Changes to an antibody Fv modelled against an LptE family protein

The target is an LptE family protein from Cytophagales.

Target sequence: MTINNFTLQTAGGPANLPLDLTERLKEYYQRYTNLKVIPSGGDLVLEGAIAGYDLVAVAPTATDQAGLNRLQITVQVRFTNNKDDTKSFEQPFSFYQDFPQNQTLSQNESRLVPKILDQIILDVFNKTAADW

Starting Fv, numbered sequentially along each chain: VH: DVQLQESGPSLVKPSQTLSLTCSVTGDSVSSNSWSWIRKFPGNRLEYMGYVSNHGSPRYNPSLKSRISITRDTSKNQYYLDLNSVTTEDTATYYCANFGLIYWGQGTLVTVSA VL: DIVLTQSPATLSVTPGNSVSLSCRASQSVRDFLHWYQQKSHESPRLLIKYADIRESGIPSRFRGRGRGTRFRLSINSVETEDFGMYFCQQVDRSPRTFGGGTKLEIK

Folding the sequences together gives this model.
């Protein structure tokens, strides 16, 4: 399996986010599969881009609650099975985490980004492994 | 900021190959993924395909083996080749980044005998 | 391929009035739908991404909503600069596909 470097295709987000995602993906497949992760020439190829890094206000409900901020990350993934192209796919994956509106993104980013990436990686893994 | 510029012929004869160049400034062709899109007369848009940051292309199945998207990292350019064109390939052709945030100005290509 | 059907094909409006444009998908695209504006002799401009997130620099009078197969773009108090073509695009499945467009024109 080859996992190529992801790119940044959105205006926002940490500059190291694509590399961080790429390395977390490699670690996940090495830990949870018998697949050999190799630099090039793999029968399975995983690659893509950070397609979205969005901070959105979530309005409070009709009750007297504080509002939330939402950090949403979207990753476009291309998976190629060189042995069986019917298992290849190309689709986005997204996840989010909320935090109190009285806090800044910078106060929360280092805590939330790993949580968001972990879920996106799990979703990608499950899609690649759907026929195992 | 990223800027894209299409160049190439405005007139191509049927059965020939349509070849276009996109020149990229403000980003490296090797660092990102880059797309081709066309708009037909009557305002129908078609996503043609892209080339990845590793040089690996993906194409719309409707274009099958007629299309080739390649790049030259030393010139910071990427290319569209569309083989065996017909009058139905007459369209305005755009280059754009993968996310379709940055677009070229478009170039009209007419396929006519 | 996922077919996107936009309606109406043409929408005539007096500046200052509000409008709503429809995009229907042949299958669920979840929230992976974008809206573009294209004015005459210009390239497409991304307005709304992921159904309801405005792209940076887009005026707040543009609002997207929808999920699954039914999406709408609303323009509150249309301005003269808003006239042109509007396209939806799904990015949930390959190949990415566009709707046929809605022309917004002055009444």
């Amino acid at each position: 399996m080859t996992i190529n470097n992801f790119t940044l295709q959105t205006a926002g987000g940490p500059a190291n986010l694509p590399l961080d995602l790429t390395e977390r993906l490699k670690e996940y497949y090495q830990r949870y599969t018998n697949l050999k992760v190799i630099p090039s020439g793999g029968d399975l190829v995983l690659e893509g881009a950070i397609a979205g890094y969005d901070l959105v206000a979530v309005a409070p409900t009709a009750t007297d609650q504080a509002g939330l901020n939402r950090l949403q990350i979207t990753v476009q993934v291309r998976f190629t099975n060189n042995k069986d192209d019917t298992k290849s796919f190309e689709q986005p994956f997204s996840f989010y985490q909320d935090f109190p509106q009285n806090q800044t993104l910078s106060q929360n980013e280092s805590r939330l980004v790993p949580k968001i990436l972990d879920q996106i990686i799990l979703d990608v893994f499950n899609k690649t492994a759907a026929d195992w | 900021d990223v800027q894209l510029q299409e160049s190439g012929p405005s007139l191509v004869k049927p059965s020939q190959t349509l070849s276009l160049t996109c020149s990229v400034t403000g980003d490296s062709v090797s660092s990102n993924s880059w797309s081709w899109i066309r708009k037909f007369p009557g305002n129908r848009l078609e996503y043609m395909g892209y080339v990845s940051n590793h040089g690996s292309p993906r194409y719309n199945p409707s274009l099958k083996s007629r299309i080739s998207i390649t790049r030259d990292t030393s010139k910071n350019q990427y290319y569209l080749d569309l083989n065996s064109v017909t009058t139905e390939d007459t369209a305005t052709y755009y280059c754009a980044n993968f996310g379709l945030i940055y677009w070229g100005q478009g170039t009209l290509v007419t396929v006519s005998a | 391929d996922i077919v996107l059907t936009q309606s109406p094909a043409t929408l005539s409006v007096t500046p200052g009035n509000s409008v709503s444009l429809s995009c229907r998908a042949s299958q669920s695209v979840r929230d992976f739908l974008h809206w573009y504006q294209q004015k005459s002799h210009e390239s497409p401009r991304l307005l709304i991404k992921y159904a309801d997130i405005r792209e940076s620099g887009i005026p707040s009078r543009f609002r997207g909503r929808g999920r699954g197969t039914r999406f709408r773009l609303s323009i509150n108090s249309v301005e003269t600069e808003d006239f042109g073509m509007y396209f939806c695009q799904q990015v949930d499945r390959s190949p990415r596909t566009f709707g046929g467009g809605t022309k917004l024109e002055i009444k």

All structures and outcomes described here are computed rather than measured, with each effect judged at the predicted interface.

The first mutant combines VH S31V, VH N32S and VL D92Y, and its predicted affinity is about level with that of the starting design. VL Tyr92 rests against target Pro92, a ring-on-ring contact that the aspartate could not offer. However, the shorter VH Ser32 gives up the hydrogen bond from asparagine to target Gln9, and VL Arg30 loses its bond to the Pro92 backbone. VH Val31, like the serine, only grazes target Thr7. Gains and losses may cancel, and the starting design remains the reference.

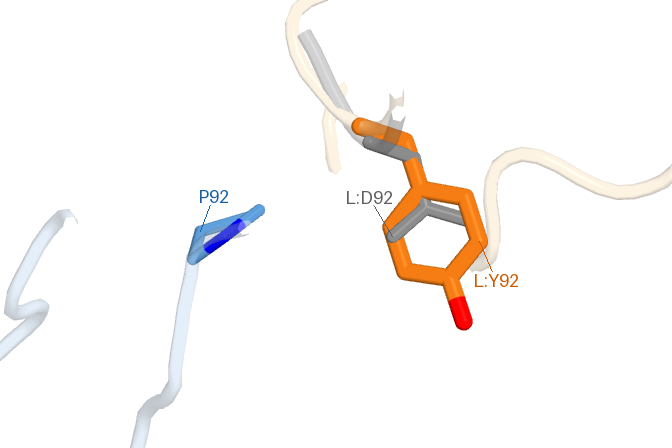
VL D92Y beside target Pro92, with the old side chain in gray, the new one in orange and target residues in blue. The close-ups each come from a single predicted structure, whose polar contacts are dashed; the discussion ignores those that don't recur across predictions.

VH N32S and VL D92Y, now joined by VL S94P, are predicted to boost binding. VL Tyr92 again meets target Pro92, while VL Pro94 settles against target Glu90, which the serine scarcely reached. Between them, VL Arg93 gains a hydrogen bond to target Gln91, despite lying near the like-charged target Lys127. Proline may steady CDR-L3, although the absence of VH S31V also separates this mutant from the first. It becomes the reference.

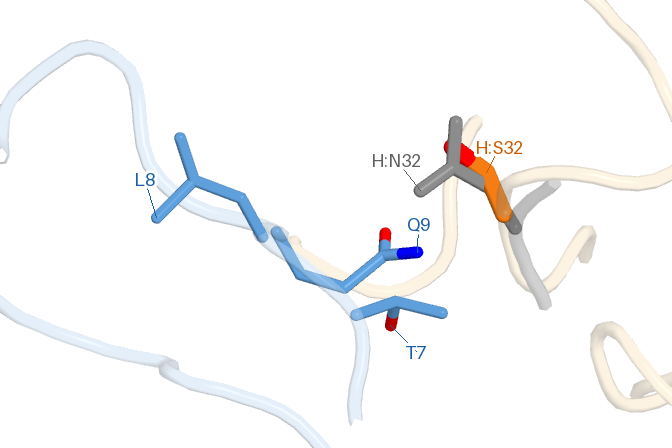
VH N32S with target Thr7, Leu8 and Gln9.

With VH F98Y and VL F32S, predicted affinity falls sharply, and no reliable complex emerges. In the reference, VH Phe98 lies against target Gln9 and Gln76, and VL Phe32 covers target Pro92 and Ser94. Either the added hydroxyl or the lost ring could be responsible.

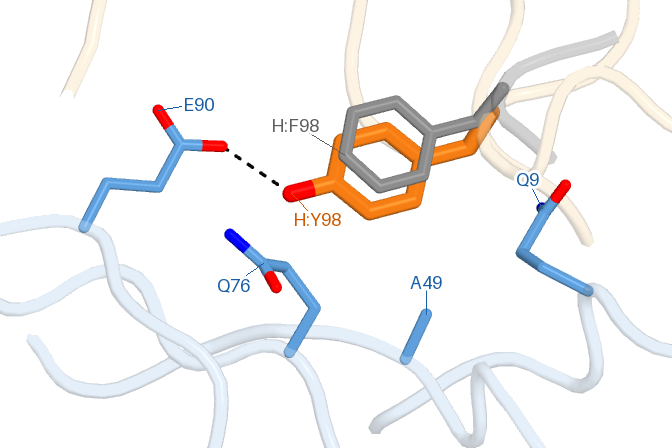
VH F98Y with target Gln9, Ala49, Gln76 and Glu90.

The mutant carrying VH Y50L and VL P94L scores far below the reference and cannot be placed on the target with confidence. Both original residues contact target Glu90, and VH Tyr50 hydrogen-bonds to it and to target Arg78. Leucine has no polar group for these charged partners, which may contribute.

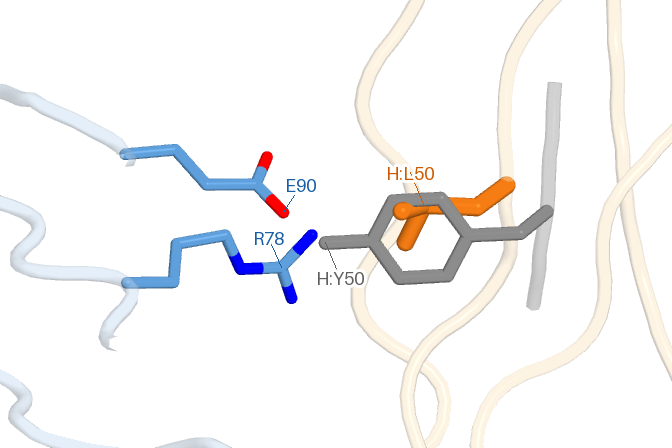
VH Y50L with target Arg78 and Glu90.

VH S56F together with VH F98I is much less likely to bind, by the model, which finds no dependable arrangement. The changes remove the hydroxyl that VH Ser56 offers target Arg78 and replace the flat ring against target Gln9 and Gln76 with a branched side chain. Their effects cannot be separated.

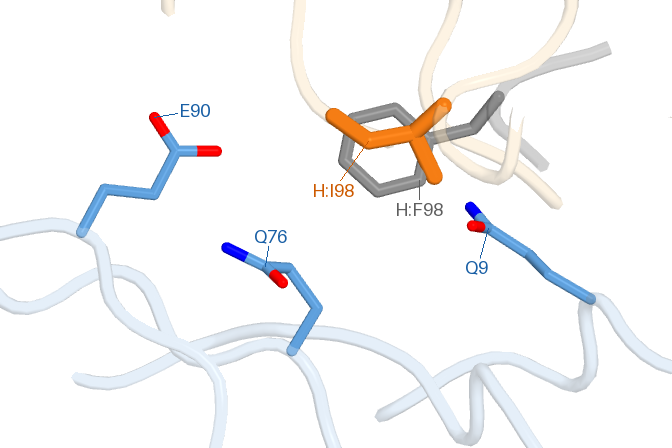
VH F98I with target Gln9, Gln76 and Glu90.

Combining VH S33N, VL Y92G and VL R93S is predicted to diminish binding greatly. Glycine leaves target Pro92 without its tyrosine partner, and VL Ser93 drops the hydrogen bond to target Gln91. VH Asn33 only brushes target Thr7, Gln9 and Ala49. A new bond from VH Ser32 to target Gln9 apparently does not compensate.

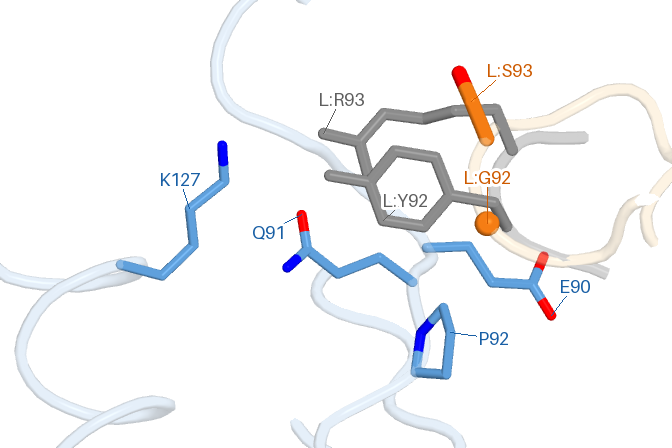
VL Y92G and R93S with target Glu90, Gln91, Pro92 and Lys127.

The next mutant, VH S33W with VH N53S, is superior by the score. VH Ser33 hardly reached target Gln9, whereas tryptophan lies against both Gln9 and Gly48. Glycine leaves the strand surface open, so a broad indole ring plausibly fills vacant space there. The gain comes even though VH Ser53 forfeits the asparagine's hydrogen bond to the target Asn5 backbone and most of its contact with Thr7. Both changes enter the reference.

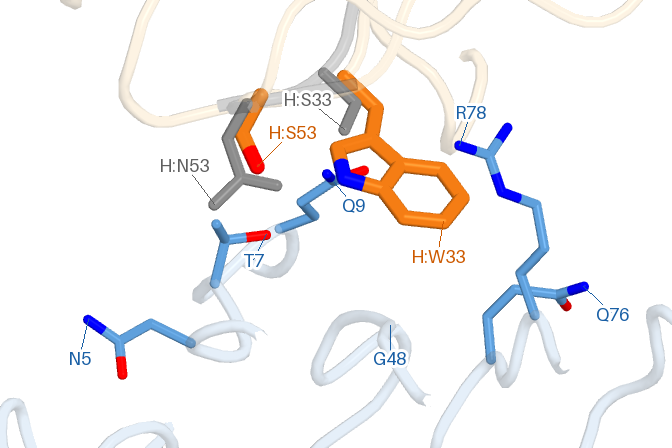
VH S33W and N53S with target Asn5, Thr7, Gln9, Gly48, Gln76 and Arg78.

Predicted affinity falls when VH P57L, VH Y102F and VL F32W are made together. VL Trp32 extends the phenylalanine's footprint to target Thr74 and Phe93, while VH residue 102 stays clear of the target. CDR-H2, however, rearranges its contacts. The VH Leu57 backbone now bonds to target Arg78, VH Ser56 switches from Arg78 to target Glu47, and VH Arg58 shifts toward target Glu90. This disturbance may outweigh the larger ring's added contact.

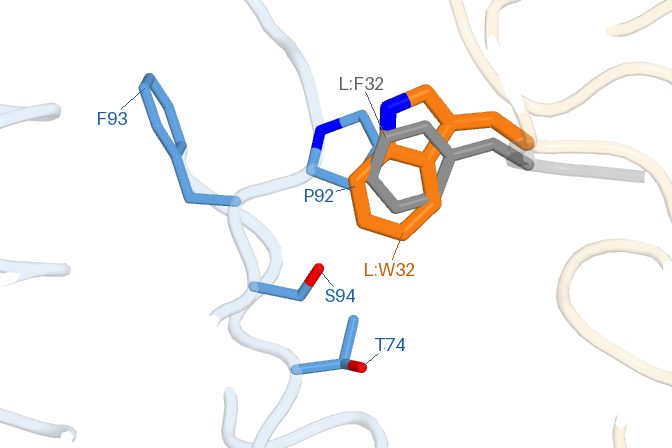
VL F32W with target Thr74, Pro92, Phe93 and Ser94.

VH W33Q, S52D and H54N give a mutant that is far inferior by the score, with no trustworthy placement. It lacks the indole against target Gln9 and Gly48 and the histidine against target Asn4. Aspartate might be expected to suit nearby target Arg78, but no benefit is evident in this combination.

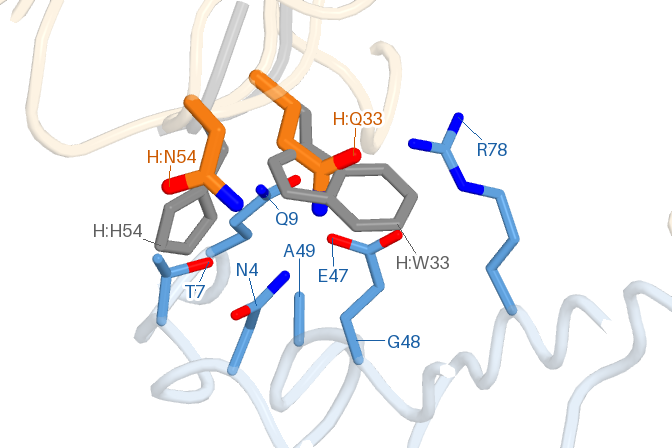
VH W33Q and H54N laid onto the reference pose, with target Asn4, Thr7, Gln9, Glu47, Gly48, Ala49 and Arg78.

A mutant with VH Y50F, VL R30K and VL Y50N scores well below the reference, a large drop. VH Phe50 still meets target Glu90 but has no hydroxyl to bond with it or with Arg78. VL Asn50 bonds to target Thr74, at the expense of the tyrosine's ring contact there and its bond to the target Ala51 backbone. VL Lys30 makes no lasting contact, and VH Arg58 releases target Thr80. The tyrosines probably matter for supplying a ring and a hydroxyl at once.

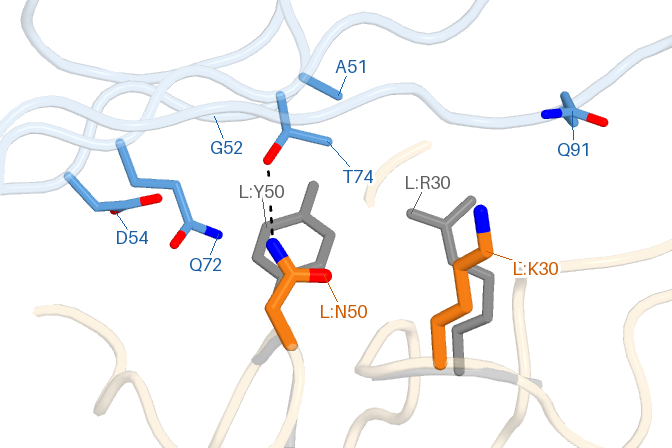
VL Y50N and R30K with target Ala51, Gly52, Asp54, Gln72, Thr74 and Gln91.

Pairing VH W33Y with VH F98S is predicted to diminish binding severely, leaving the complex undefined. The ring over target Gln9 and Gly48 shrinks, and the ring against target Gln76 disappears. Tyrosine alone is not tested at VH position 33.

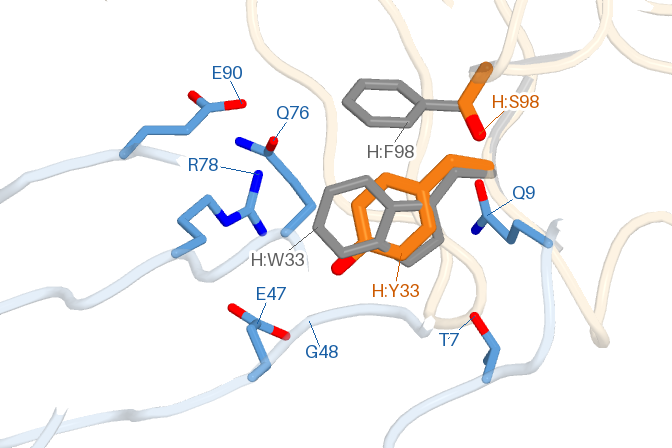
VH W33Y and F98S laid onto the reference pose, with target Thr7, Gln9, Glu47, Gly48, Gln76, Arg78 and Glu90.

For VH S31T, VH Y50Q and VL F32L, predicted affinity drops steeply and the placement is again uncertain. VH Ser31 made little contact, so the likelier causes are the aromatic residues removed from target Glu90 and from target Pro92 and Ser94.

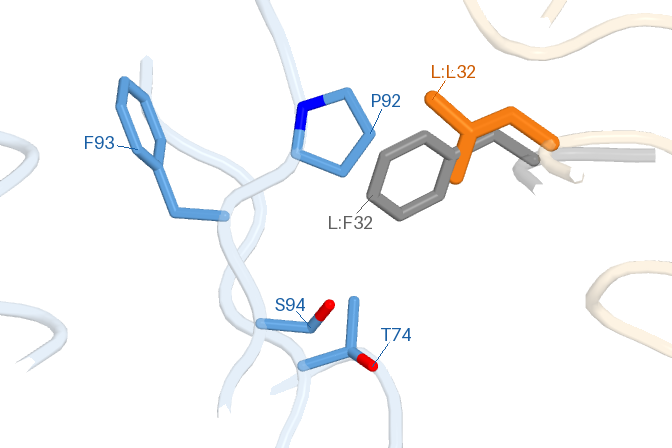
VL F32L with target Thr74, Pro92, Phe93 and Ser94.

VH S31P with VL F32L also scores far below the reference, without a credible complex. VH Tyr50 is intact this time, which suggests that leucine poorly replaces the flat ring over target Pro92. Proline could equally distort CDR-H1.

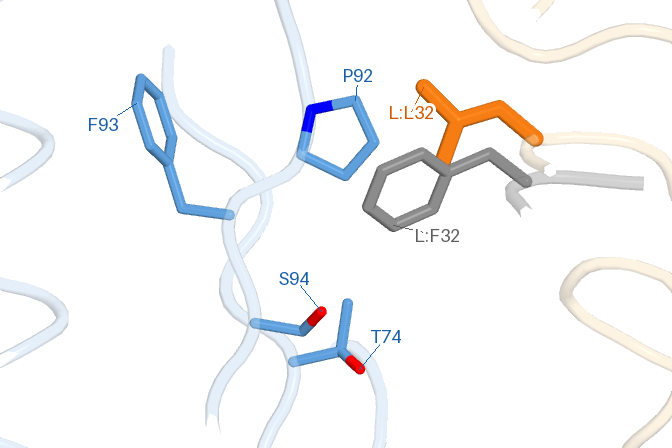
VL F32L beside target Thr74 and the Pro92 to Ser94 stretch.

The combination of VL I53L and R96P is much less likely to bind, by the model. VL Leu53 keeps the isoleucine's contacts with target Asp54 and Val56, and VL Pro96 loses only a faint approach to target Gln76 and Glu90. The contacts do not explain so large a fall, although proline might reshape CDR-L3.

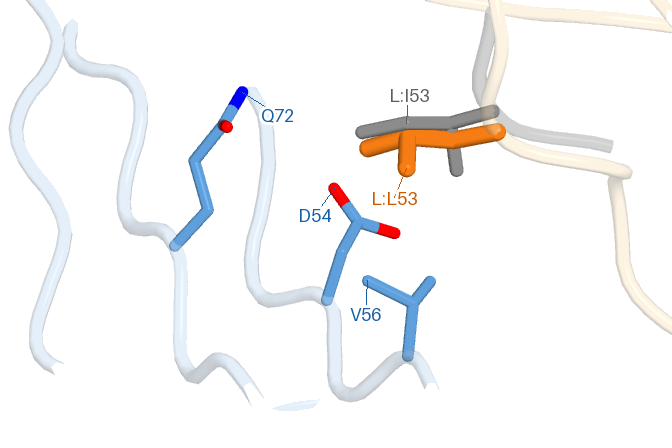
VL I53L with target Asp54, Val56 and Gln72.

VH F98Y, this time with VL I53T, is inferior by the score. VH Tyr98 stays against target Gln76 and adds a hydrogen bond to Glu90, but the smaller, polar VL Thr53 keeps only target Asp54 and loses the hydrophobic contact with Val56. That loss is a plausible cause. Because the complex holds here, VL F32S becomes the stronger suspect in the third mutant, though the backgrounds differ.

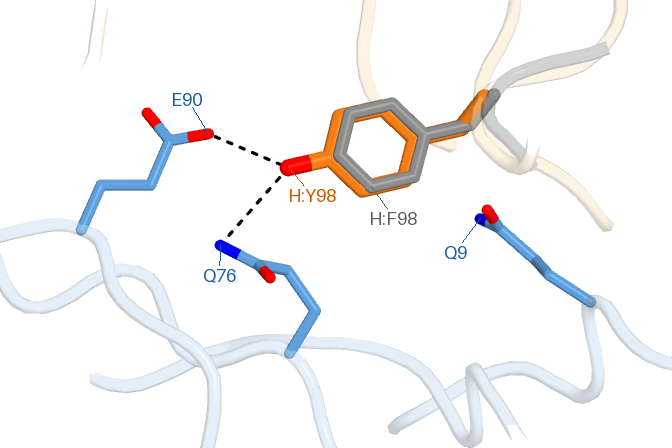
VH F98Y with target Gln9, Gln76 and Glu90.

Predicted affinity is essentially unchanged by VH R58Q with VL R30N. Glutamine removes a positive charge beside target Arg78, but also gives up the packing there and the hydrogen bond to target Thr80. VL residue 30 contributes little in either form. The backbones of VH Ser31 and Trp33 gain bonds to target Gln9, while VH Tyr50 loses its bond to Arg78. These exchanges appear to balance, and the reference stands.

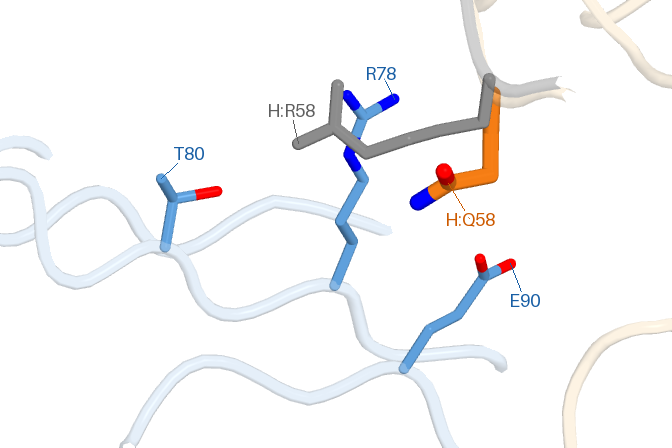
VH R58Q with target Arg78, Thr80 and Glu90.

With VH S31V and VL R93S, predicted affinity rises. The backbones of VH Val31 and Trp33 bond to target Gln9, and the indole spreads onto target Ala49 and Arg78. The Gln9 bonds also formed with serine in the preceding mutant, so they do not require valine. VL Ser93 abandons target Gln91 but removes a positive charge near target Lys127, which may help. Elsewhere, VH Tyr50, His54 and Arg58 lose contacts with target Arg78, Asn4 and Thr80, respectively. Neither change is isolated, but the result suggests that VL R93S was not the main liability in the sixth mutant. Both changes are kept.

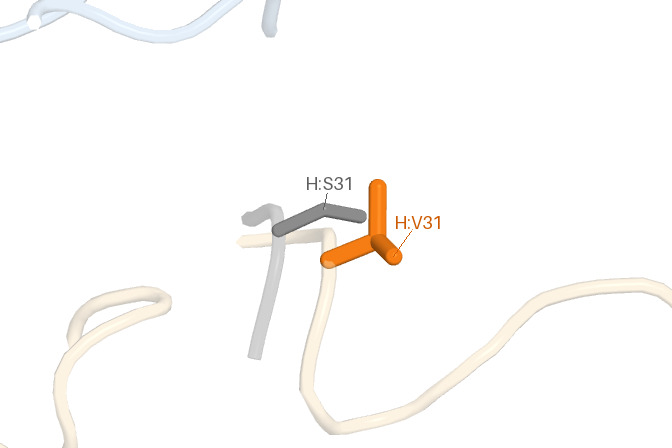
VH S31V, with no target residue close enough to be drawn.

This last mutant is the best overall, scoring far above the starting design with a confidently predicted interface. It carries VH S31V, N32S, S33W and N53S, and VL D92Y, R93S and S94P.

Final sequence: VH: DVQLQESGPSLVKPSQTLSLTCSVTGDSVSVSWWSWIRKFPGNRLEYMGYVSSHGSPRYNPSLKSRISITRDTSKNQYYLDLNSVTTEDTATYYCANFGLIYWGQGTLVTVSA VL: DIVLTQSPATLSVTPGNSVSLSCRASQSVRDFLHWYQQKSHESPRLLIKYADIRESGIPSRFRGRGRGTRFRLSINSVETEDFGMYFCQQVYSPPRTFGGGTKLEIK

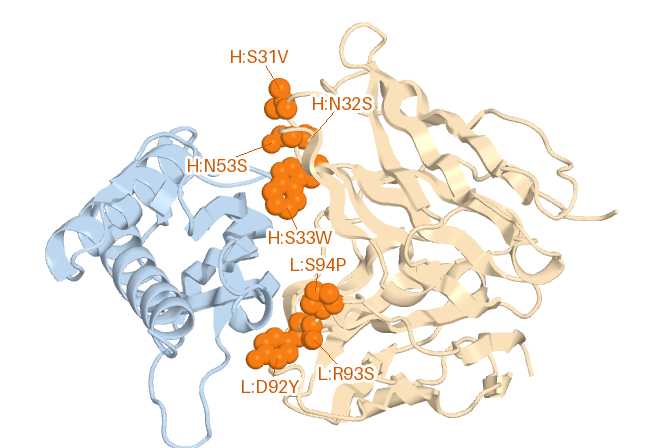
The final complex, with the target in pale blue, the Fv in pale orange and side chains that differ from the start as orange spheres.

The predictions favor aromatic side chains spread across this target's strands, although every inference rests on changes made in combination. In VH, these are Trp33 over target Gln9, Gly48, Ala49 and Arg78, Phe98 against target Gln76, and Tyr50 with its hydroxyl on target Glu90. In VL, they are Phe32 and Tyr92 around target Pro92, and Tyr50 at target Ala51 and Thr74. Supporting these are a small hydroxyl residue at VH 56 for target Arg78, CDR-H1 backbone bonds to target Gln9, a hydrophobic VL Ile53 at target Val56, and VL Lys49, whose salt bridge with target Asp54 is retained but never tested. VH Asn32 and Asn53 and VL Arg30 and Arg93 appear replaceable. The predictions argue against exchanging the interface rings for small or aliphatic residues, and counsel caution over enlarging VH Ser56, replacing VH Pro57, or introducing proline at VH 31 or VL 96.